# Reading a nanobody interface on a Fis family regulator

The surface covered by this nanobody was mostly helical, with hydrophobic side chains lying among charged ones and a stretch of loop near the end of the chain. It belonged to a Fis family transcriptional regulator from Burkholderiaceae.

The target sequence was: MPKAIRDALSLEYHLQLEALRAGAGSLTALRILLRVAMAAAMLRELGYGGQHLHASDEYERIAGDAYESGEEGRYGFDRAAFCAFAALVTDHDAQLETAPVRVIDIVARQLERPGTAQ

The nanobody began as: EVQLVESGGGLVQPGGSLRLSCAASGFTFNAFDTIGWVRRAPGKGEELVARIYLVLEATSYADSVKGRFTISADISKNTAYLQMNSLRVEDTAVYYCAKQRGLLFSWDVYFDYWGQGTLVTVSS

In silico complex, binder last:
């Protein structure tokens, strides 16, 4: 993936993560980070990095707990949640650097479509 | 108490359409909930027809209904929907709305709250 695109995605993920650390995250922040967790797990399944990933349901549980603890549309991560998602974003940054563009496109299309067919 | 109340069932001719609704009562839908529609035909077991994980709007459908049925939700109205098009006689069943706290990465979903069901009869 081209460096400028990787850097733009990484900046967005880190900004959302910092908003959550500060207790000022939105539901969009949680949604974006869950999509990162999905993409990272899919890339790991295809053999591209992800050696520090938690089990995927752990990210869902952590994001769900943050959602339930939020008030008036503002959500926050405690230290453990922040560390887990920071490690996720770091592993995903490496995946975006090393995975072929065609593989990243396949994963991105699966995540961008309305509903995942089953 | 937590209740799911289905509506919109009835008698319809083959090829027709119905829209089922599922309203939450005594609680609000959580963005991290999964809502499902399960049907039971007379003398047959349960079939998971459709489900939606609300926060991502991620949907899945049984092969028997793909392309004909659409699940959706409006969290602001605390309601989920099943749009059923091109109905067939074999779609005749009691349709149940069900809910759980969703597991995004699990394909085995165990629903912990169920509605009472609404009957759909497809007959000429």
């Amino acid at each position: 993936m081209p460096k400028a695109i990787r850097d733009a995605l990484s900046l967005e993920y880190h900004l959302q993560l910092e908003a959550l650390r500060a207790g000022a995250g939105s539901l969009t922040a949680l949604r974006i980070l869950l999509r990162v967790a999905m993409a990272a797990a899919m890339l790991r399944e295809l053999g591209y990095g992800g050696q520090h990933l938690h089990a995927s349901d752990e990210y869902e549980r952590i994001a769900g707990d943050a959602y339930e603890s939020g008030e008036e549309g503002r959500y926050g991560f405690d230290r453990a949640a922040f560390c887990a998602f920071a490690a996720l974003v770091t592993d995903h940054d490496a995946q975006l650097e090393t995975a072929p563009v065609r593989v990243i496109d396949i994963v991105a299309r699966q995540l961008e479509r309305p509903g995942t067919a089953q | 108490e937590v209740q799911l109340v289905e509506s919109g069932g009835g008698l319809v001719q083959p090829g027709g359409s119905l829209r089922l609704s599922c309203a939450a009562s005594g609680f609000t839908f959580n963005a991290f909930d999964t809502i499902g529609w399960v049907r039971r035909a007379p003398g047959k077991g349960e079939e998971l027809v459709a489900r939606i994980y609300l926060v991502l709007e991620a949907t899945s459908y049984a092969d028997s209904v793909k392309g004909r049925f659409t699940i959706s939700a409006d969290i602001s109205k605390n309601t989920a929907y099943l749009q059923m098009n091109s109905l067939r006689v074999e779609d005749t069943a009691v349709y149940y709305c069900a809910k759980q706290r969703g597991l995004l990465f699990s394909w085995d979903v165990y629903f912990d709250y169920w509605g009472q069901g609404t009957l759909v009869t497809v007959s000429s």

Numbering ran sequentially along each chain, without an antibody scheme. Each step made one or two substitutions in the template, the best design up to that point. All the structures and effects we will consider were predicted by computation, and none was checked in the laboratory.

## 1. F32→V

With F32→V in the binder's CDR1, predicted affinity increased greatly. The phenylalanine had rested against target L34, A63, G64 and Y67, whereas valine sat against E60 and G64. Binder N30 gained a hydrogen bond to the backbone of target G64, and binder V55 reached target R31, although some contacts elsewhere were lost.

Glycine leaves a helix backbone exposed, so a compact side chain may have let CDR1 settle closer to it. This variant became the template.

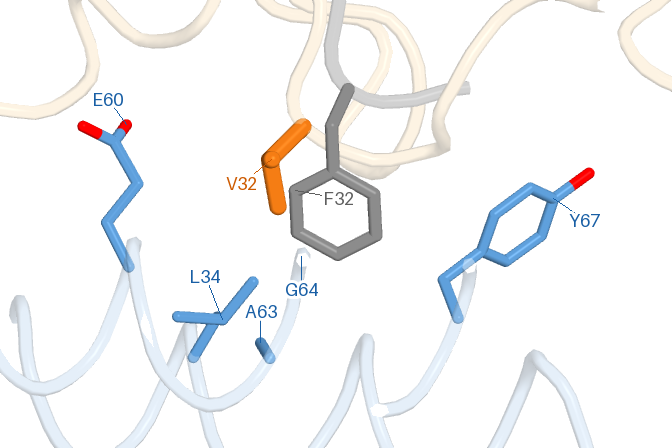
F32→V is shown with the old side chain in gray, the new one in orange, and target L34, E60, A63, G64 and Y67 in blue. Each close-up shows one of several predicted models, with close polar atoms joined by dashes; the text follows the consensus of the predictions, so the two can differ.

## 2. V32→L

V32→L, at the same position, was expected to give a much weaker binder. Valine's fit against target E60 and G64 gave way to a complex that could not be modelled reliably. Leucine reaches farther and branches later, which may have suited the site poorly. Size alone was an incomplete explanation, since the larger phenylalanine had been accommodated. Valine stayed.

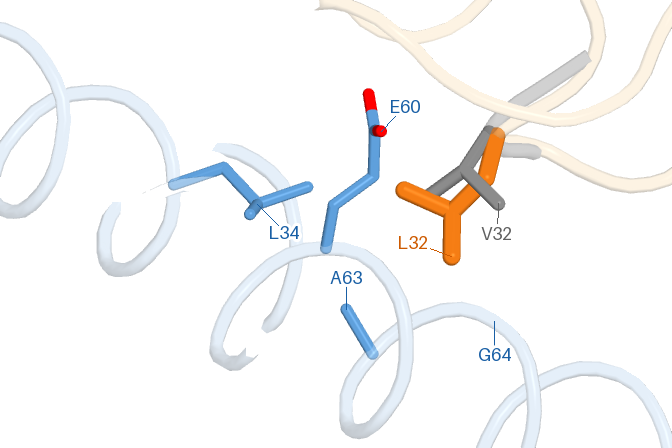
V32→L is laid onto the template's pose beside target L34, E60, A63 and G64.

## 3. A31→W

Next door in CDR1, A31→W sharply decreased predicted affinity. Tryptophan touched target Y67 as alanine had, but the nanobody shifted, and its N30 lost hold of target G64 and Y67. New contacts formed with target R31, R35 and M42, yet they apparently could not repay that displacement. The template kept alanine.

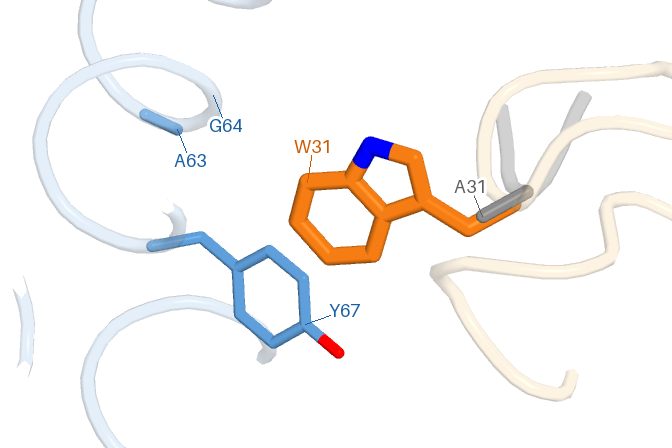
A31→W appears with target A63, G64 and Y67, with the old binder laid onto the new pose.

## 4. E57→R

Reversing a charge in CDR2 with E57→R caused a large decrease in predicted affinity. The glutamate had no consistent partner on the target, and the variant had no dependable pose, so contacts did not explain the result. Repulsion from nearby target R31 was one possibility. The substitution was dropped.

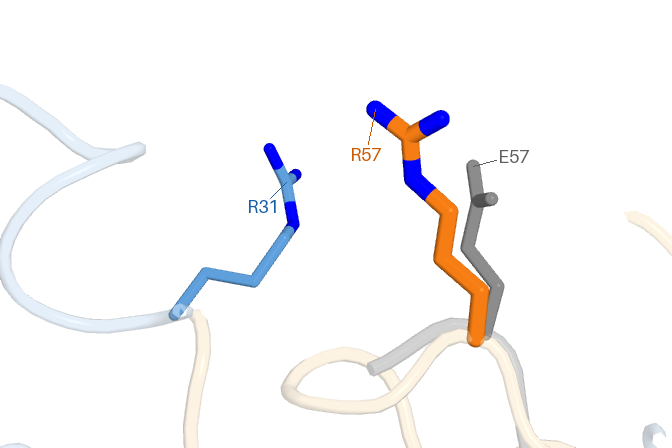
E57→R is overlaid on the template's pose near target R31.

## 5. E57→R + T59→S

The CDR2 pair E57→R + T59→S was also expected to bind far more weakly. Binder T59 had formed a backbone-to-backbone hydrogen bond with target G115, but the variant could not be placed with confidence. Because the arginine alone had done similar damage, the serine's effect remained unknown. Neither was kept.

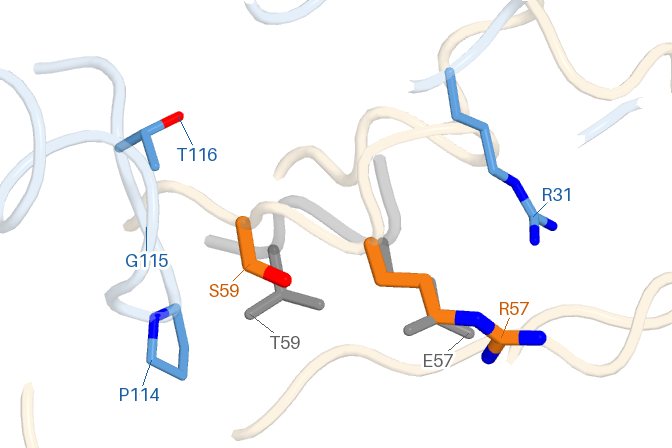
E57→R + T59→S is shown with target R31, P114, G115 and T116.

## 6. A58→I + W107→S

Predicted affinity increased with A58→I + W107→S. In CDR2, alanine had made no lasting contact, while isoleucine reached target M38. In CDR3, the change to serine gave up tryptophan's contact with target A117.

Isoleucine against methionine is a natural hydrophobic pairing, but removing the bulky tryptophan could also have helped. The two went forward together in the new template.

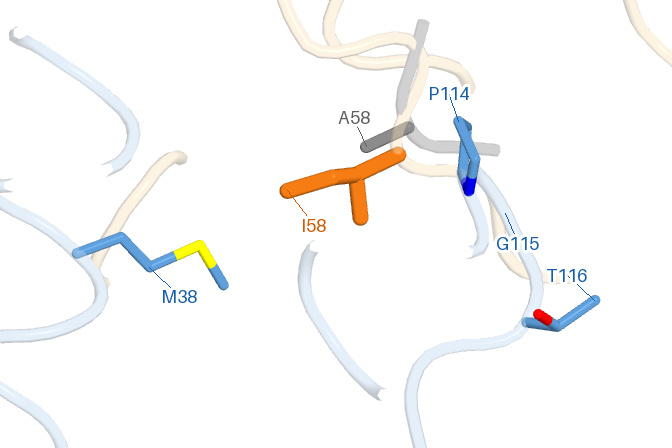
A58→I is seen beside target M38, P114, G115 and T116.

## 7. A31→I + F105→S

A31→I + F105→S left predicted affinity about the same. Where alanine had touched only target Y67, isoleucine also reached L27 and L30. Meanwhile, serine in CDR3 lost the phenylalanine's contacts with target A37, M38 and S56. A hydrophobic gain in one loop may have offset a loss in the other, though neither substitution was tried alone. The template did not change.

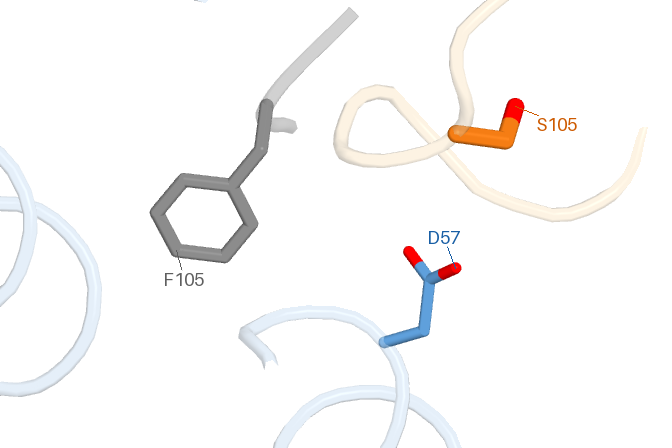
F105→S appears near target D57, with the old binder laid onto the new pose.

## 8. L56→F + F105→Y

A much weaker binder was expected from L56→F + F105→Y. In CDR2, leucine had lain against target R31 and R35, whereas phenylalanine met L27, L30, L34, A63 and Y67. Tyrosine at binder position 105 kept target M38 but exchanged A37 and S56 for M42.

These contacts belonged to a different pose, suggesting that one or both larger side chains did not fit the original arrangement. The pair was set aside.

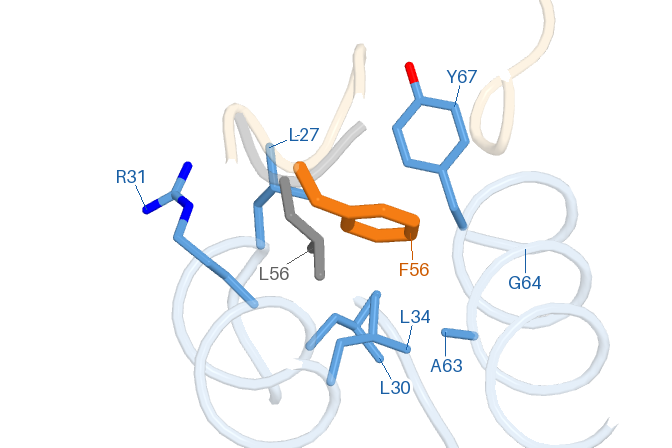
L56→F is shown among target L27, L30, R31, L34, A63 and Y67, with the old binder laid onto the new pose.

## 9. I58→Y + L103→G

I58→Y + L103→G was expected to make a stronger binder. Tyrosine retained isoleucine's contact with target M38, extended to L111 and P114, and formed hydrogen bonds with R35 and the backbone of L111. In CDR3, glycine preserved leucine's backbone hydrogen bond to target E60, which needed no side chain. Binder R101 also gained a salt bridge to target E68.

The ring plausibly helped by spanning helix and loop, although glycine's flexibility may have contributed. Both substitutions entered the template.

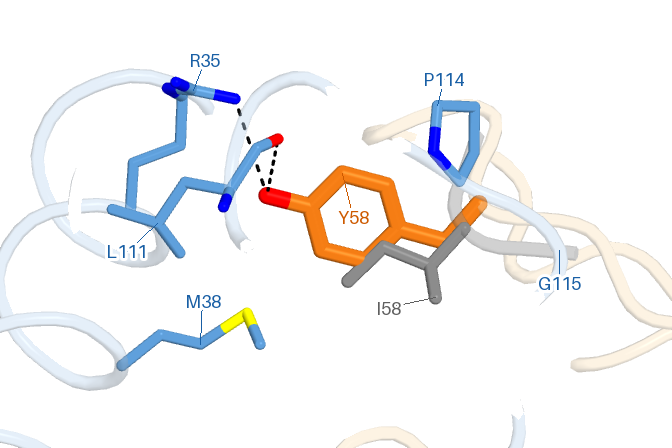
I58→Y is pictured with target R35, M38, L111, P114 and G115.

## 10. V55→N + F105→Y

Predicted affinity decreased steeply with V55→N + F105→Y. The CDR2 valine had nestled against target L27 and R31, and the CDR3 phenylalanine against A37, M38 and S56. No reliable pose emerged for the variant. Both substitutions added polar groups to nonpolar side chains at the interface, and burying either without a partner could have been costly. The template stood.

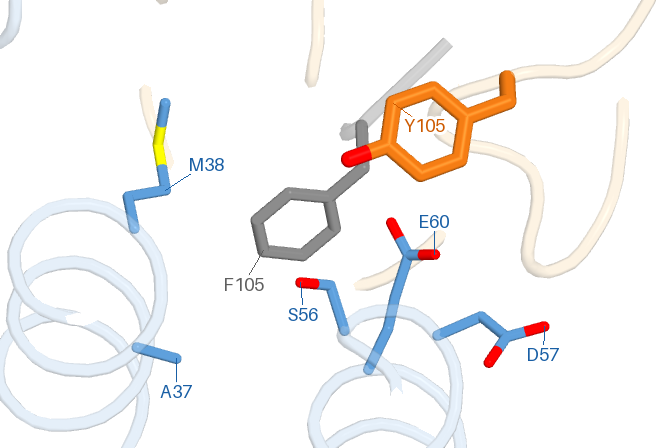
F105→Y is laid onto the template's pose beside target A37, M38, S56, D57 and E60.

## 11. A31→V + R101→T

The variant carrying A31→V + R101→T was expected to be a far weaker binder. Valine kept alanine's contact with target Y67 and added L27, but threonine in CDR3 lost the salt bridge to target E68. That loss was a plausible cause, though binder N30 also slipped off target Y67, and the pairing left the blame unresolved. Neither substitution was retained.

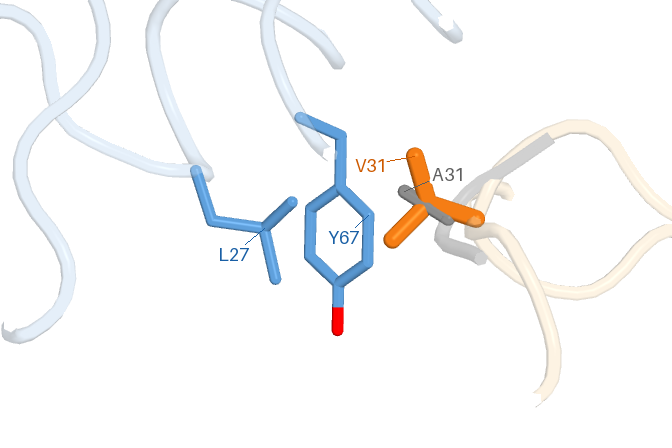
A31→V is shown next to target L27 and Y67.

## 12. V32→N + L56→W

V32→N + L56→W brought a large decrease in predicted affinity. In the template, valine lay against target E60, A63 and G64, and leucine against R31 and R35. The variant's placement was too uncertain to assign contacts. Either a polar amide at the close CDR1 contact or a bulky indole in CDR2 might have been responsible, and both were discarded.

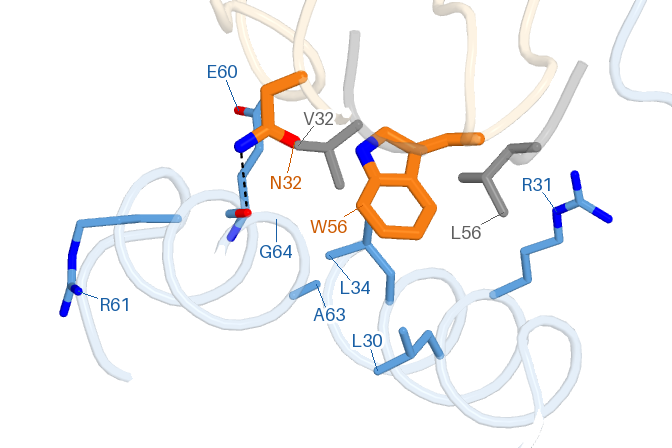
V32→N + L56→W appears with target L30, R31, L34, E60, A63 and G64.

## 13. V32→Y + G102→V

With V32→Y + G102→V, the nanobody was expected to bind much more weakly. Binder V32 had sat against the target helix carrying E60, which binder G102 in CDR3 only grazed. Enlarging both residues left no convincing pose, perhaps because there was too little room along that helix. The template remained as it was.

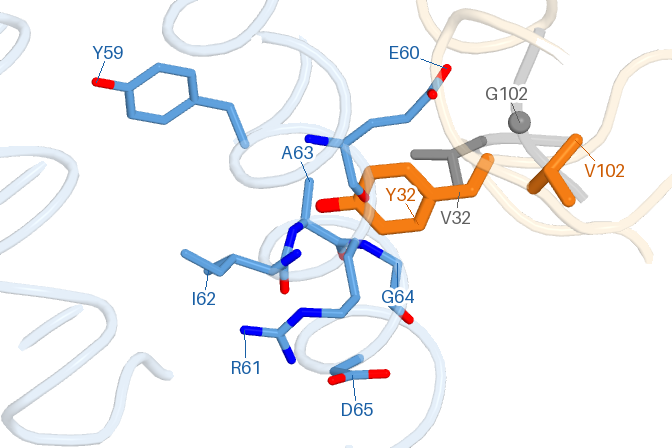
V32→Y + G102→V is overlaid on the template's pose along target residues Y59 to D65.

## 14. Y58→F

Removing a hydroxyl with Y58→F made essentially no difference to predicted affinity. Phenylalanine still touched target M38 and L111, but lost the P114 contact and the hydrogen bonds to R35 and the L111 backbone.

This clean comparison suggested that hydrophobic packing mattered more than the hydroxyl. An interface hydrogen bond often just replaces one made with water, so its net value can be small. Tyrosine stayed in the template.

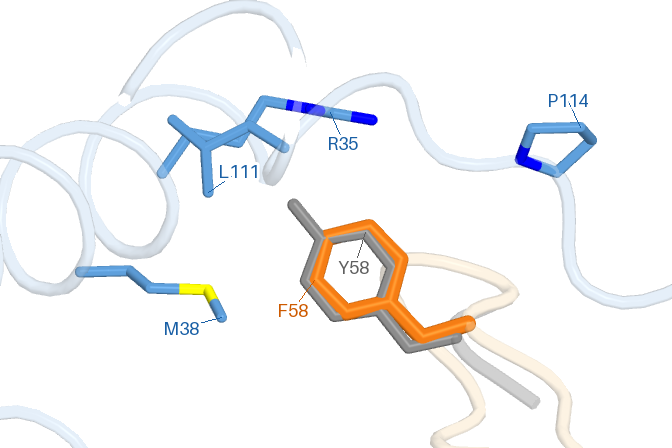
Y58→F is seen with target R35, M38, L111 and P114.

## 15. V32→I + V55→Y

Predicted affinity decreased greatly after V32→I + V55→Y. Binder V32 had contacted target E60, A63 and G64, while binder V55 had met target L27 and R31. With both enlarged, no trustworthy complex was obtained. Crowding was a reasonable inference, but it could not be traced to one site. Both valines were kept.

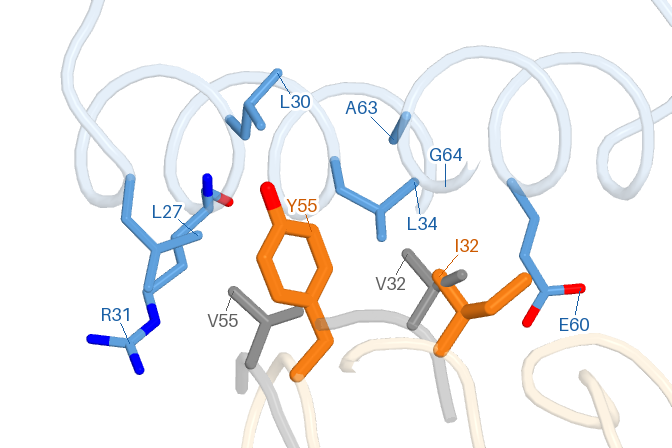
V32→I + V55→Y is shown among target L27, R31, L34, E60, A63 and G64.

## 16. N30→F + T59→Y

Adding aromatic rings through N30→F + T59→Y was expected to yield a much weaker binder. In CDR1, phenylalanine lay against target Y67 and E68 but lost asparagine's hydrogen bond to the G64 backbone. In CDR2, tyrosine touched target P114 and G115 without threonine's backbone bond to G115. Each site had traded a directional interaction for packing, possibly loosening the alignment of the loops. The template was unchanged.

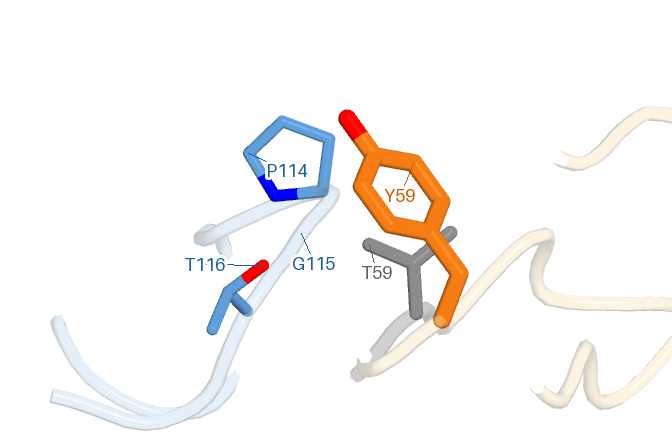
T59→Y is pictured beside target P114, G115 and T116.

## 17. N30→V

On its own, N30→V decreased predicted affinity sharply. Like phenylalanine before it, valine touched target Y67 and E68 and lacked the hydrogen bond to the G64 backbone. This time the position was isolated, supporting the inference that asparagine's amide helped anchor CDR1. Asparagine was retained.

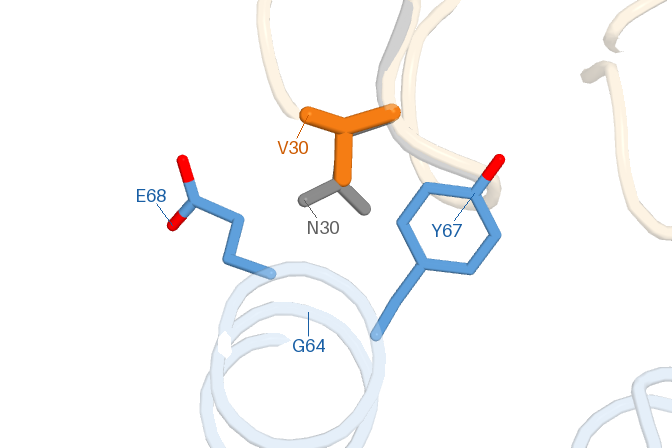
N30→V appears with target G64, Y67 and E68.

## What this target wanted from a binder

The best design overall came from step 9 and was expected to be a far stronger binder than the starting nanobody. It carried F32→V + A58→Y + L103→G + W107→S.

Its sequence was: EVQLVESGGGLVQPGGSLRLSCAASGFTFNAVDTIGWVRRAPGKGEELVARIYLVLEYTSYADSVKGRFTISADISKNTAYLQMNSLRVEDTAVYYCAKQRGGLFSSDVYFDYWGQGTLVTVSS

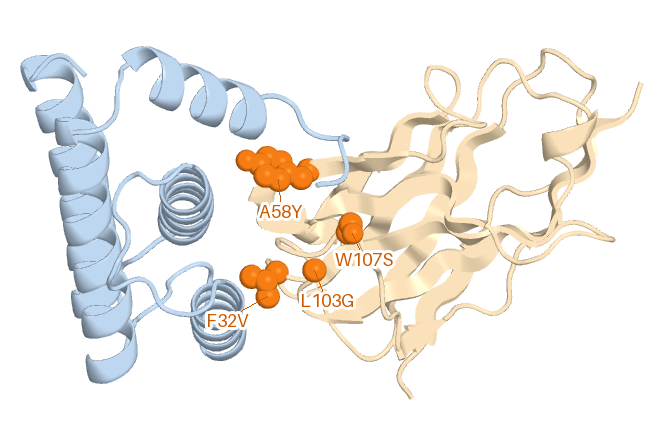
The whole final complex is shown with the target in pale blue, the binder in pale orange, and the side chains that differ from the start as orange spheres.

In CDR1, the predictions favored a close fit around target G64, with asparagine at binder position 30 to bond to the backbone and a compact valine at 32. Hydrophobic replacements at 30, tryptophan at 31, and leucine or phenylalanine at 32 were choices to avoid.

In CDR2, they favored an aromatic ring at 58 against target M38 and L111, with the hydroxyl optional. Binder V55 and L56 supplied modest aliphatic side chains against target L27, R31 and R35. Larger or polar replacements there fared poorly, although they were tried only in pairs. Arginine at binder position 57 was disfavored even alone.

The rest of the modelled interface relied on hydrogen bonds to target E60 from binder Y53 and the CDR3 backbone, and on backbone pairing between binder T59 and target G115. Paired substitutions gave more tentative support for keeping binder R101 opposite target E68, and for phenylalanine over tyrosine at binder position 105. Overall, the predictions favored hydrophobic coverage around target M38 that preserved the polar anchors, without added bulk that moved the nanobody out of its pose.